A glutamate flanked by two arginines sits on a helix of the target, an HTH marR-type domain-containing protein from Actinomycetes. The site around it takes in a neighboring strand and a second helix, both bearing further arginines.

The target sequence is: MWRMDGVRLLRLGKRLTELGRDVVADPSSGTLTPGEIAVIADVFKHPGSSVQDIRARTGFVQSHVSTSVQRLRERGLLRATPDPADGRRTLLELTDRARRAVRERATRPAEQAVSAALPDPAQARRVVELLDELAEHLLP

The starting binder is an antibody Fv: VH: EVQLVQSGAEVKKPGESLRISCKGSGYNFILYYISWVRQMPGKGLEWMGRIYPFDSLINYSPSFQGHVTLSADKSISTAYLQWSSLKASDTAIYYCARQDQEKGLALDSWGQGTLVTVSS VL: DIQMTQSPSSLSASVGDRVTITCRASQSIGDDLNWYQQKPGKAPKLLIYAATKLQSGVPSRFSGRLSGTDFTLTISSLQPEDFATYYCQQVYGFLSTFGQGTKVEIK

Folding the sequences together gives this model.
Amino acid sequence: MWRMDGVRLLRLGKRLTELGRDVVADPSSGTLTPGEIAVIADVFKHPGSSVQDIRARTGFVQSHVSTSVQRLRERGLLRATPDPADGRRTLLELTDRARRAVRERATRPAEQAVSAALPDPAQARRVVELLDELAEHLLP
Amino acid sequence: EVQLVQSGAEVKKPGESLRISCKGSGYNFILYYISWVRQMPGKGLEWMGRIYPFDSLINYSPSFQGHVTLSADKSISTAYLQWSSLKASDTAIYYCARQDQEKGLALDSWGQGTLVTVSS
Amino acid sequence: DIQMTQSPSSLSASVGDRVTITCRASQSIGDDLNWYQQKPGKAPKLLIYAATKLQSGVPSRFSGRLSGTDFTLTISSLQPEDFATYYCQQVYGFLSTFGQGTKVEIK
């Protein structure tokens, strides 16, 4: 491998996304769709958001966001409240149950998932260290 | 104290309309679902549907879709269950219950029930 | 539709007995299951929510467990006031269903 190129960078990014999803997955409860996961993550960072706000930040189409929001509300993971400034707007926030579940998943160590995904599991610690270094440069 | 108080017993004939009520107090009424549950004489519990009073998000059980209408009046903290045309098979006790999103969507407070008798 | 199969439909037991009631879901529902007690002529009362969590004011002799799609309600030492009908309820998604009920009677 002589040097990193654009195609390899794109493939690496896709692989890292797959690994991250494996770390945060909860196979013991009902599965959430990628859209539902994205909405939960967005509302966790931005409590009191409208569907329009969530759409703008996540890049999903309106109908997908609206469907995901409705399903999350029906499962007791989101709640809707009136916007005090504009009674026509519905604001969304995670329930306390959902917030605790997000915090638990967000703090899971990645090493076990990385170890399971490598041809040589013994390299997992080193790979996680490299990812930490990359994150220092690439994440805000 | 959370309370759900239902309207009184009803005796009706087939084909008549009926609306029964469920008034909530002791909590923020518009921020909790109200579910309706049917219990036919000598039978178990049947979930009929629910309404979120803030924005009238309604879900019906398929068995009751098109047979009943759920509604709510936020200004008086009251939910309604309505039939446009009663059948003898509608004879039952009807409960309203508050569904708590923080308790796994459990029905944590129940009304006393409304007996509806439909006979010729 | 998610079907809940509750068993047994009735049982006879003596005061002090350990009683176990089972509900099986037709598909995975996580912990989206609640348990209720109903005495004759009364509204149901919540016992257990989220499969395992005891409602406030409910005696500690009641417990809930789950394994996959199997859910159990256990009364560790049956008391005279526990003779009633018990129902499970699934709350996965927008559609909810109750189990058929289990009547617990004095032997």

All structures and binding effects here are computed rather than measured, and may be mistaken. Numbering runs sequentially along each chain, and heavy-chain and light-chain residues belong to the binder. Each variant is built on and compared with the template, the best design up to that point.

The first variant carries heavy-chain Glu102→Asp in CDR-H3. The glutamate forms a salt bridge with target Arg79, rests against Thr95 and the like-charged Asp96, and hydrogen-bonds to the Asp96 backbone. Relative to the template, the substitution makes an equivalent predicted binder and is set aside. Aspartate gives up Thr95 but keeps the salt bridge and hydrogen bond, so the shorter acid apparently reaches far enough.

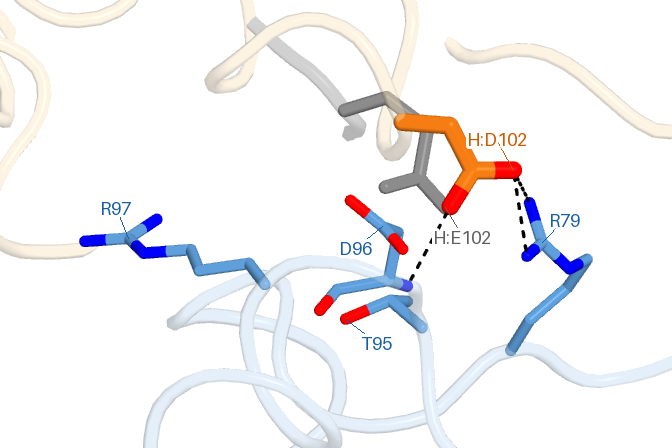
Heavy-chain Glu102→Asp, with the old side chain gray, the new one orange, and target Arg79, Thr95, Asp96 and Arg97 blue. Each close-up shows one of several predicted models, with close polar atoms joined by dashes; the text goes by what most predictions agree on, which may be fewer bonds.

Heavy-chain Ile30→Val and Phe54→Lys come with light-chain Gly93→Leu. Phe54, in CDR-H2, lies across target Ala80, Thr81, Pro82 and Thr90; the isoleucine grazes Pro82, and the glycine Glu74 and Arg75. Computationally, this variant binds very unfavorably compared with the template. No reliable pose emerges. Trading an aromatic ring for a flexible cation plausibly spoils the packing on the strands, though the other substitutions may contribute.

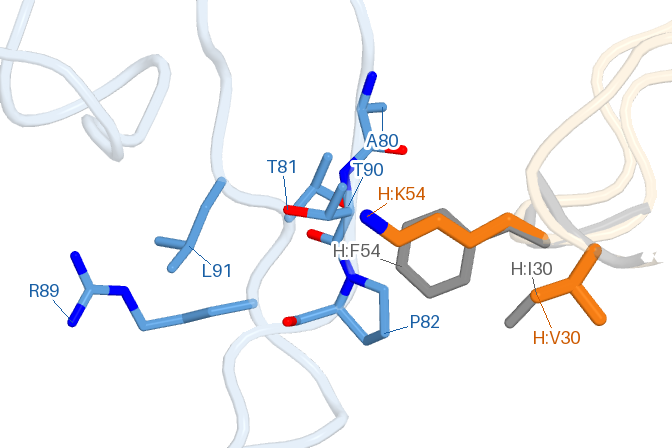
Heavy-chain Phe54→Lys and Ile30→Val, laid onto the template's pose near target Ala80, Thr81, Pro82 and Thr90.

Heavy-chain Phe54→His changes the same ring, alongside light-chain Phe94→Tyr and Leu95→Pro in CDR-L3. Phe94 leans on target Glu74, while Leu95 has no lasting contact. Predicted affinity falls far below the template's. The binder cannot be placed with confidence, leaving both the more polar histidine and proline's restriction of the loop as possible causes.

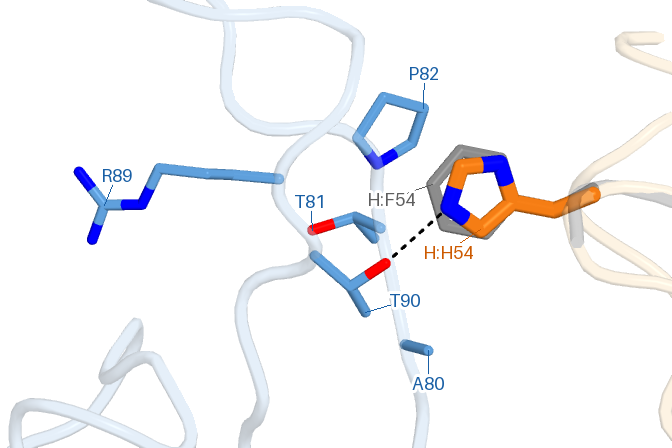
Heavy-chain Phe54→His beside target Ala80, Thr81, Pro82 and Thr90.

Light-chain Tyr92→Leu and Phe94→Tyr replace a residue that brushes target Gly30 and Arg75 and the ring against Glu74. Per the model, binding moves neither up nor down, and the template stays. Leu92 makes no steady contact, while Tyr94 keeps the packing and adds a backbone-to-backbone hydrogen bond with Glu74. Tyrosine seems tolerated here, making it a less likely cause of the previous loss.

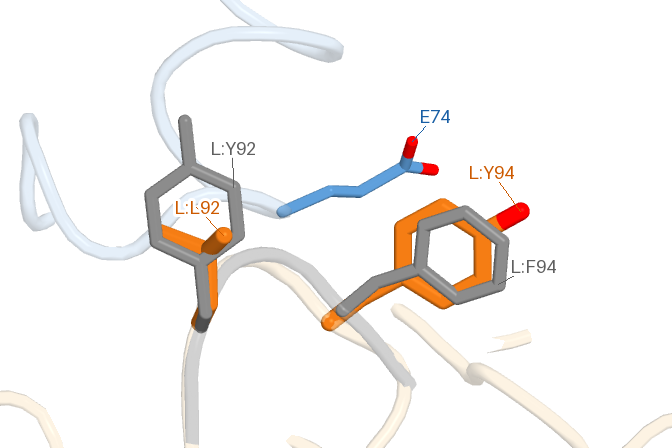
Light-chain Tyr92→Leu and Phe94→Tyr near target Glu74, with the old binder laid onto the new pose.

Heavy-chain Tyr33→Met is paired with light-chain Gly30→Thr. The tyrosine only skims target Arg73 and Glu74, and the glycine Ser28. Together the substitutions make a far poorer predicted binder than the template. There is no dependable pose, and such faint original contacts do not explain the loss.

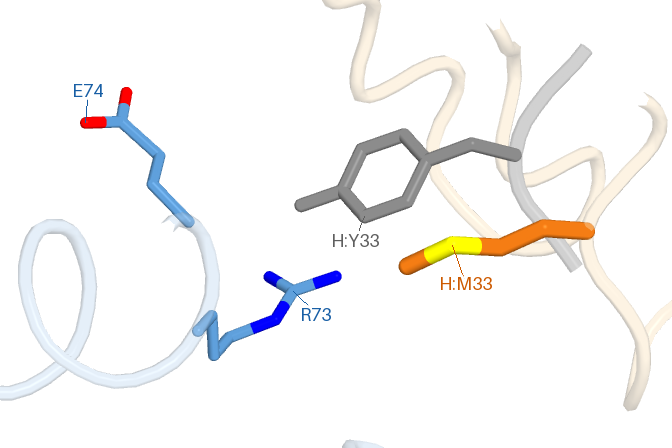
Heavy-chain Tyr33→Met beside target Arg73 and Glu74.

Light-chain Phe94→Arg alone replaces the ring resting on target Glu74. Computationally, this variant binds favorably compared with the template, and takes its place. Arg94 still lies against Glu74, and heavy-chain Gln101 gains contact with target Gly76. A positive side chain probably suits the acidic neighbor, although no salt bridge appears.

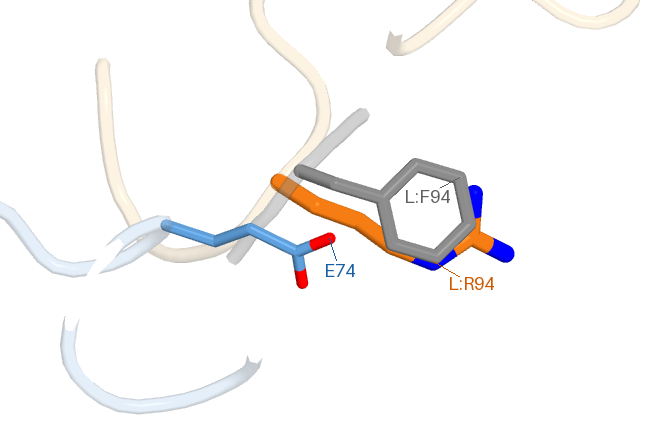
Light-chain Phe94→Arg beside target Glu74.

Heavy-chain Tyr52→Asp changes a CDR-H2 residue that sits against target Ala80 and hydrogen-bonds to its backbone. Predicted affinity decreases sharply relative to the template. No trustworthy pose results; a short carboxylate presumably supplies neither tyrosine's reach nor its packing surface.

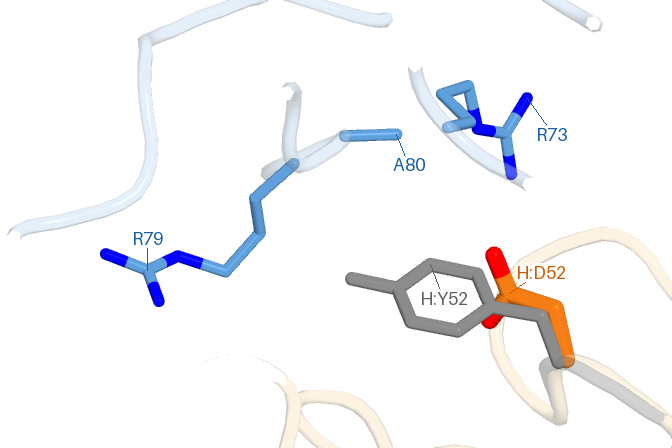
Heavy-chain Tyr52→Asp, laid onto the template's pose near target Arg73, Arg79 and Ala80.

Light-chain Tyr92→Leu now comes alone, in a template where the tyrosine presses against target Arg75. Modelled binding holds level, and the substitution is not kept. Leucine maintains that contact, and heavy-chain Gln101 adds a hydrogen bond to the backbone of target Leu78. The packing at position 92 seems not to require an aromatic ring.

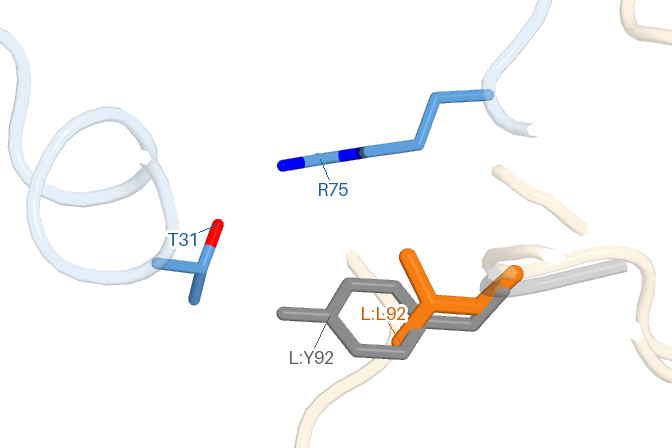
Light-chain Tyr92→Leu beside target Thr31 and Arg75.

Heavy-chain Ile30→Pro and Tyr52→Glu alter the glancing contact with target Pro82 and the hold on Ala80. Relative to the template, they make a much poorer predicted binder. Its placement is uncertain. Proline may distort CDR-H1, but the result also fits the earlier loss with an acid at position 52.

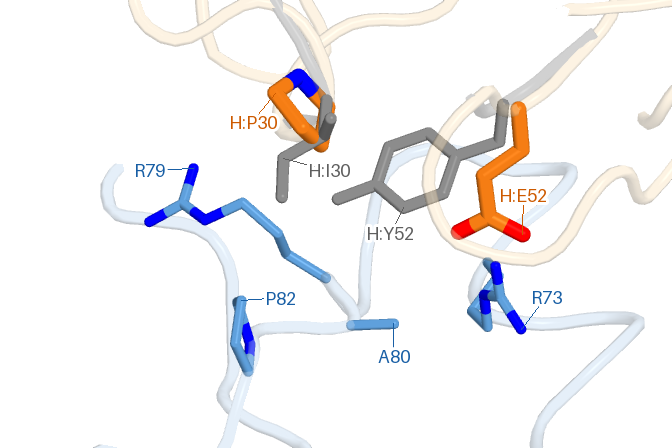
Heavy-chain Tyr52→Glu and Ile30→Pro, laid onto the template's pose near target Arg73, Arg79, Ala80 and Pro82.

Heavy-chain Glu102→Gly accompanies light-chain Tyr92→Pro. The glutamate pairs with target Arg79, touches Thr95 and Asp96, and bonds to the backbones of Asp96 and Arg97; the tyrosine rests on Arg75. Computed binding compares unfavorably with the template's. Gly102 merely grazes target Arg100, Pro92 hardly reaches Arg75, and heavy-chain Gln101 leaves target Gly76. The missing salt bridge and hydrogen bonds are a likely cost, though proline's share is unknown.

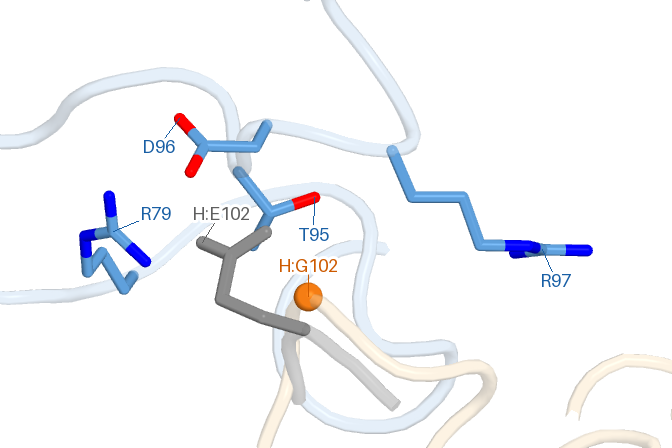
Heavy-chain Glu102→Gly beside target Arg79, Thr95, Asp96 and Arg97.

Heavy-chain Glu102→Asp shortens that same partner of target Arg79, while light-chain Asp32→Asn changes a CDR-L1 acid that by now only skirts target Arg75 and Arg97. Predicted affinity increases, and both substitutions join the template. Asp102 keeps the Arg79 salt bridge and the Asp96 backbone bond, and Asn32 hydrogen-bonds to target Arg97 and the Ser28 backbone. Since Asp102 alone is neutral in the starting design, the amide, which can both donate and accept hydrogen bonds, is the likelier contributor, though it is not tested separately.

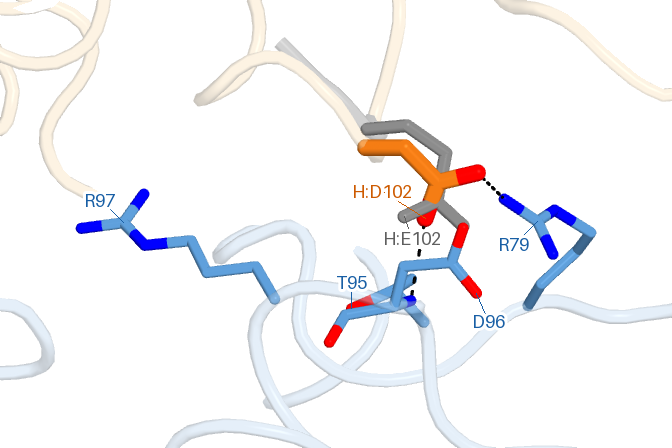
Heavy-chain Glu102→Asp among target Arg79, Thr95, Asp96 and Arg97.

Heavy-chain Tyr33→Phe and Asp100→Asn come with light-chain Ala50→Glu in CDR-L2. Tyr33 here hydrogen-bonds to the backbone of target Arg73; the other two have no persistent contact. Per the model, binding moves upward, and all three are carried forward. Glu50 lies against target Arg97 and forms salt bridges with it and Arg100, while Phe33 and Asn100 lightly touch target Arg73 and Arg79, respectively.

Nearby, heavy-chain Leu31 and Gln101 gain hydrogen bonds to target Arg79, and heavy-chain Asp102 gains a backbone bond to target Arg100 while its charge no longer crowds Asp96. An acid meeting two arginines is an attractive explanation, but a subtle resettling of the heavy-chain loops could matter too.

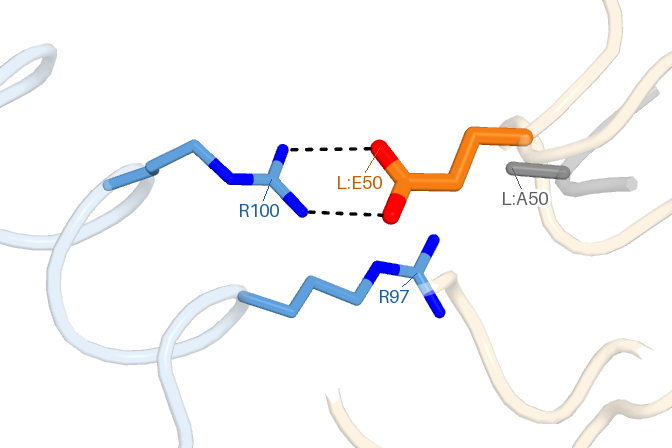
Light-chain Ala50→Glu beside target Arg97 and Arg100.

Light-chain Asp31→Glu and Lys53→Tyr replace an acid paired with target Arg97 and a positive charge close to Arg100. They make a predicted binder on a par with the template, which stands. Glu31 only brushes target Ser28 and Arg97, as Tyr53 does Arg100. Relief of repulsion may offset the lost salt bridge.

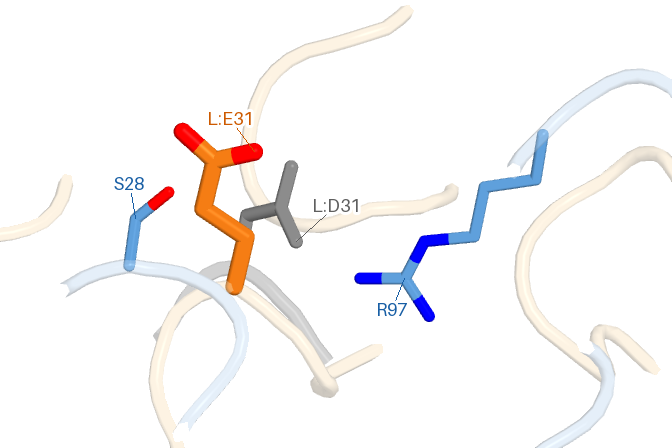
Light-chain Asp31→Glu beside target Ser28 and Arg97.

Heavy-chain Tyr52→Glu and Phe54→Met change both rings on the target's strands, and light-chain Gly93→Asn changes a marginal neighbor of target Glu74 and Arg75. Computationally, the variant binds far less favorably than the template. Glu52 leaves target Ala80 for a salt bridge with Arg73, Met54 keeps the phenylalanine's partners, and Asn93 hydrogen-bonds to target Arg75. Heavy-chain Gln101 and Asp102 lose their bonds to target Arg79 and Arg100, respectively. The new polar contacts apparently cannot repay these losses, with removal of Tyr52 again a suspect.

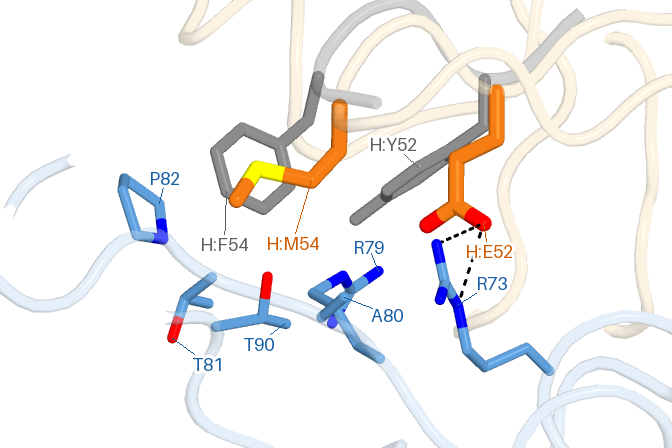
Heavy-chain Phe54→Met and Tyr52→Glu near target Arg73, Ala80, Thr81, Pro82 and Thr90.

Heavy-chain Leu31→Glu is combined with light-chain Tyr92→Leu. Leu31 touches target Thr81 and bonds through its backbone to Arg79, while Tyr92 now hydrogen-bonds to target Thr31 and Arg75. Predicted affinity roughly matches the template's, and neither substitution is kept. Glu31 preserves both contacts and adds target Pro82, whereas Leu92 scarcely meets Arg75. A backbone bond can survive a change of side chain, which may explain the tolerance at position 31.

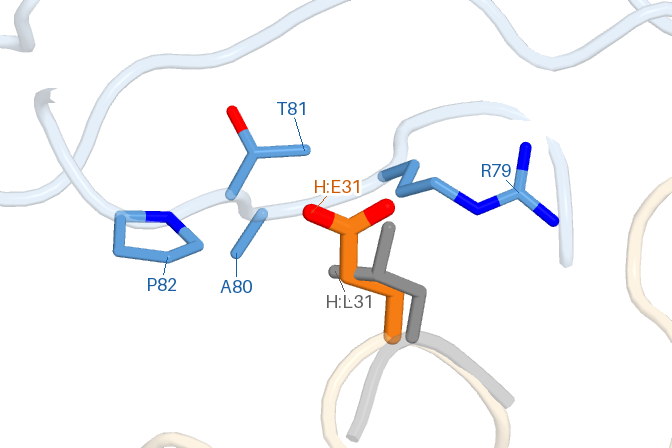
Heavy-chain Leu31→Glu beside target Arg79, Ala80, Thr81 and Pro82.

Heavy-chain Tyr52→Asp and Leu105→Asn replace the partner of target Ala80 and a CDR-H3 leucine nestled against target Arg75 and Gly76. Per the model, binding moves steeply downward from the template. No convincing pose is found. Asp52 causes a large predicted loss by itself, so little can be inferred about Asn105.

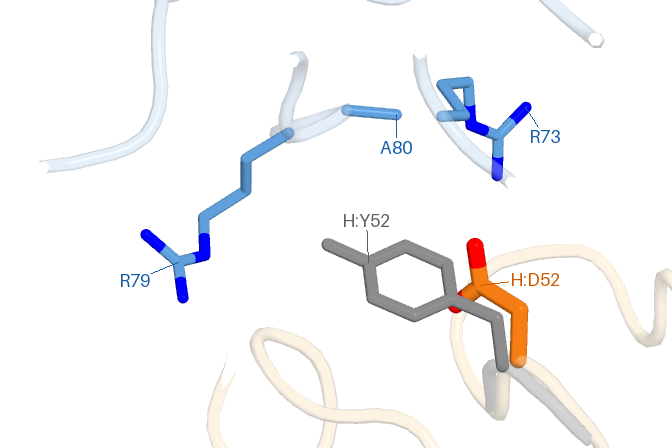
Heavy-chain Tyr52→Asp, laid onto the template's pose near target Arg73, Arg79 and Ala80.

The best design overall carries heavy-chain Tyr33→Phe, Asp100→Asn and Glu102→Asp with light-chain Asp32→Asn, Ala50→Glu and Phe94→Arg. It is predicted to bind far better than the starting design, through a confidently modelled interface.

Its sequence is: VH: EVQLVQSGAEVKKPGESLRISCKGSGYNFILYFISWVRQMPGKGLEWMGRIYPFDSLINYSPSFQGHVTLSADKSISTAYLQWSSLKASDTAIYYCARQNQDKGLALDSWGQGTLVTVSS VL: DIQMTQSPSSLSASVGDRVTITCRASQSIGDNLNWYQQKPGKAPKLLIYEATKLQSGVPSRFSGRLSGTDFTLTISSLQPEDFATYYCQQVYGRLSTFGQGTKVEIK

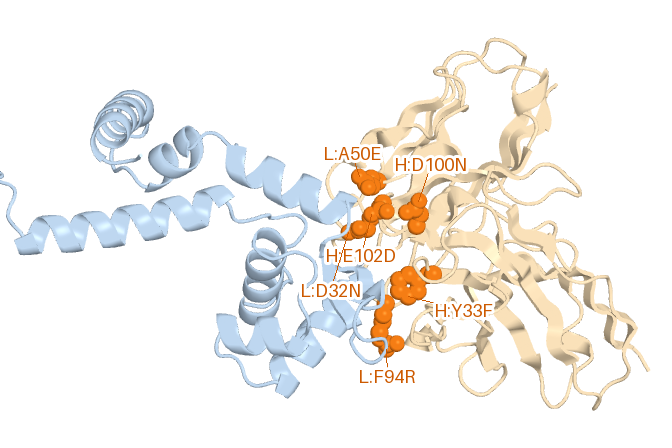
The whole final complex, with the target pale blue, the binder pale orange, and side chains that differ from the start as orange spheres.

The predictions favor aromatic side chains against the target's strands: heavy-chain Tyr52 on target Ala80 and, on less direct evidence, heavy-chain Phe54 across Ala80, Thr81, Pro82 and Thr90. Around the arginines they favor acids and amides, with either acid at heavy-chain position 102 for target Arg79, and light-chain Asp31, Asn32 and Glu50 around target Arg97, the glutamate also reaching Arg100. Beside target Glu74, they prefer arginine to phenylalanine at light-chain position 94. Heavy-chain position 31 appears to accept glutamate, and light-chain position 92 leucine.

The clearest thing to avoid is an acid at heavy-chain position 52, which accompanies a large predicted loss every time, however basic the surrounding site. Lysine, histidine or methionine at heavy-chain 54, methionine at heavy-chain 33, glycine at heavy-chain 102 and new loop prolines also merit caution, although each appears only alongside other substitutions.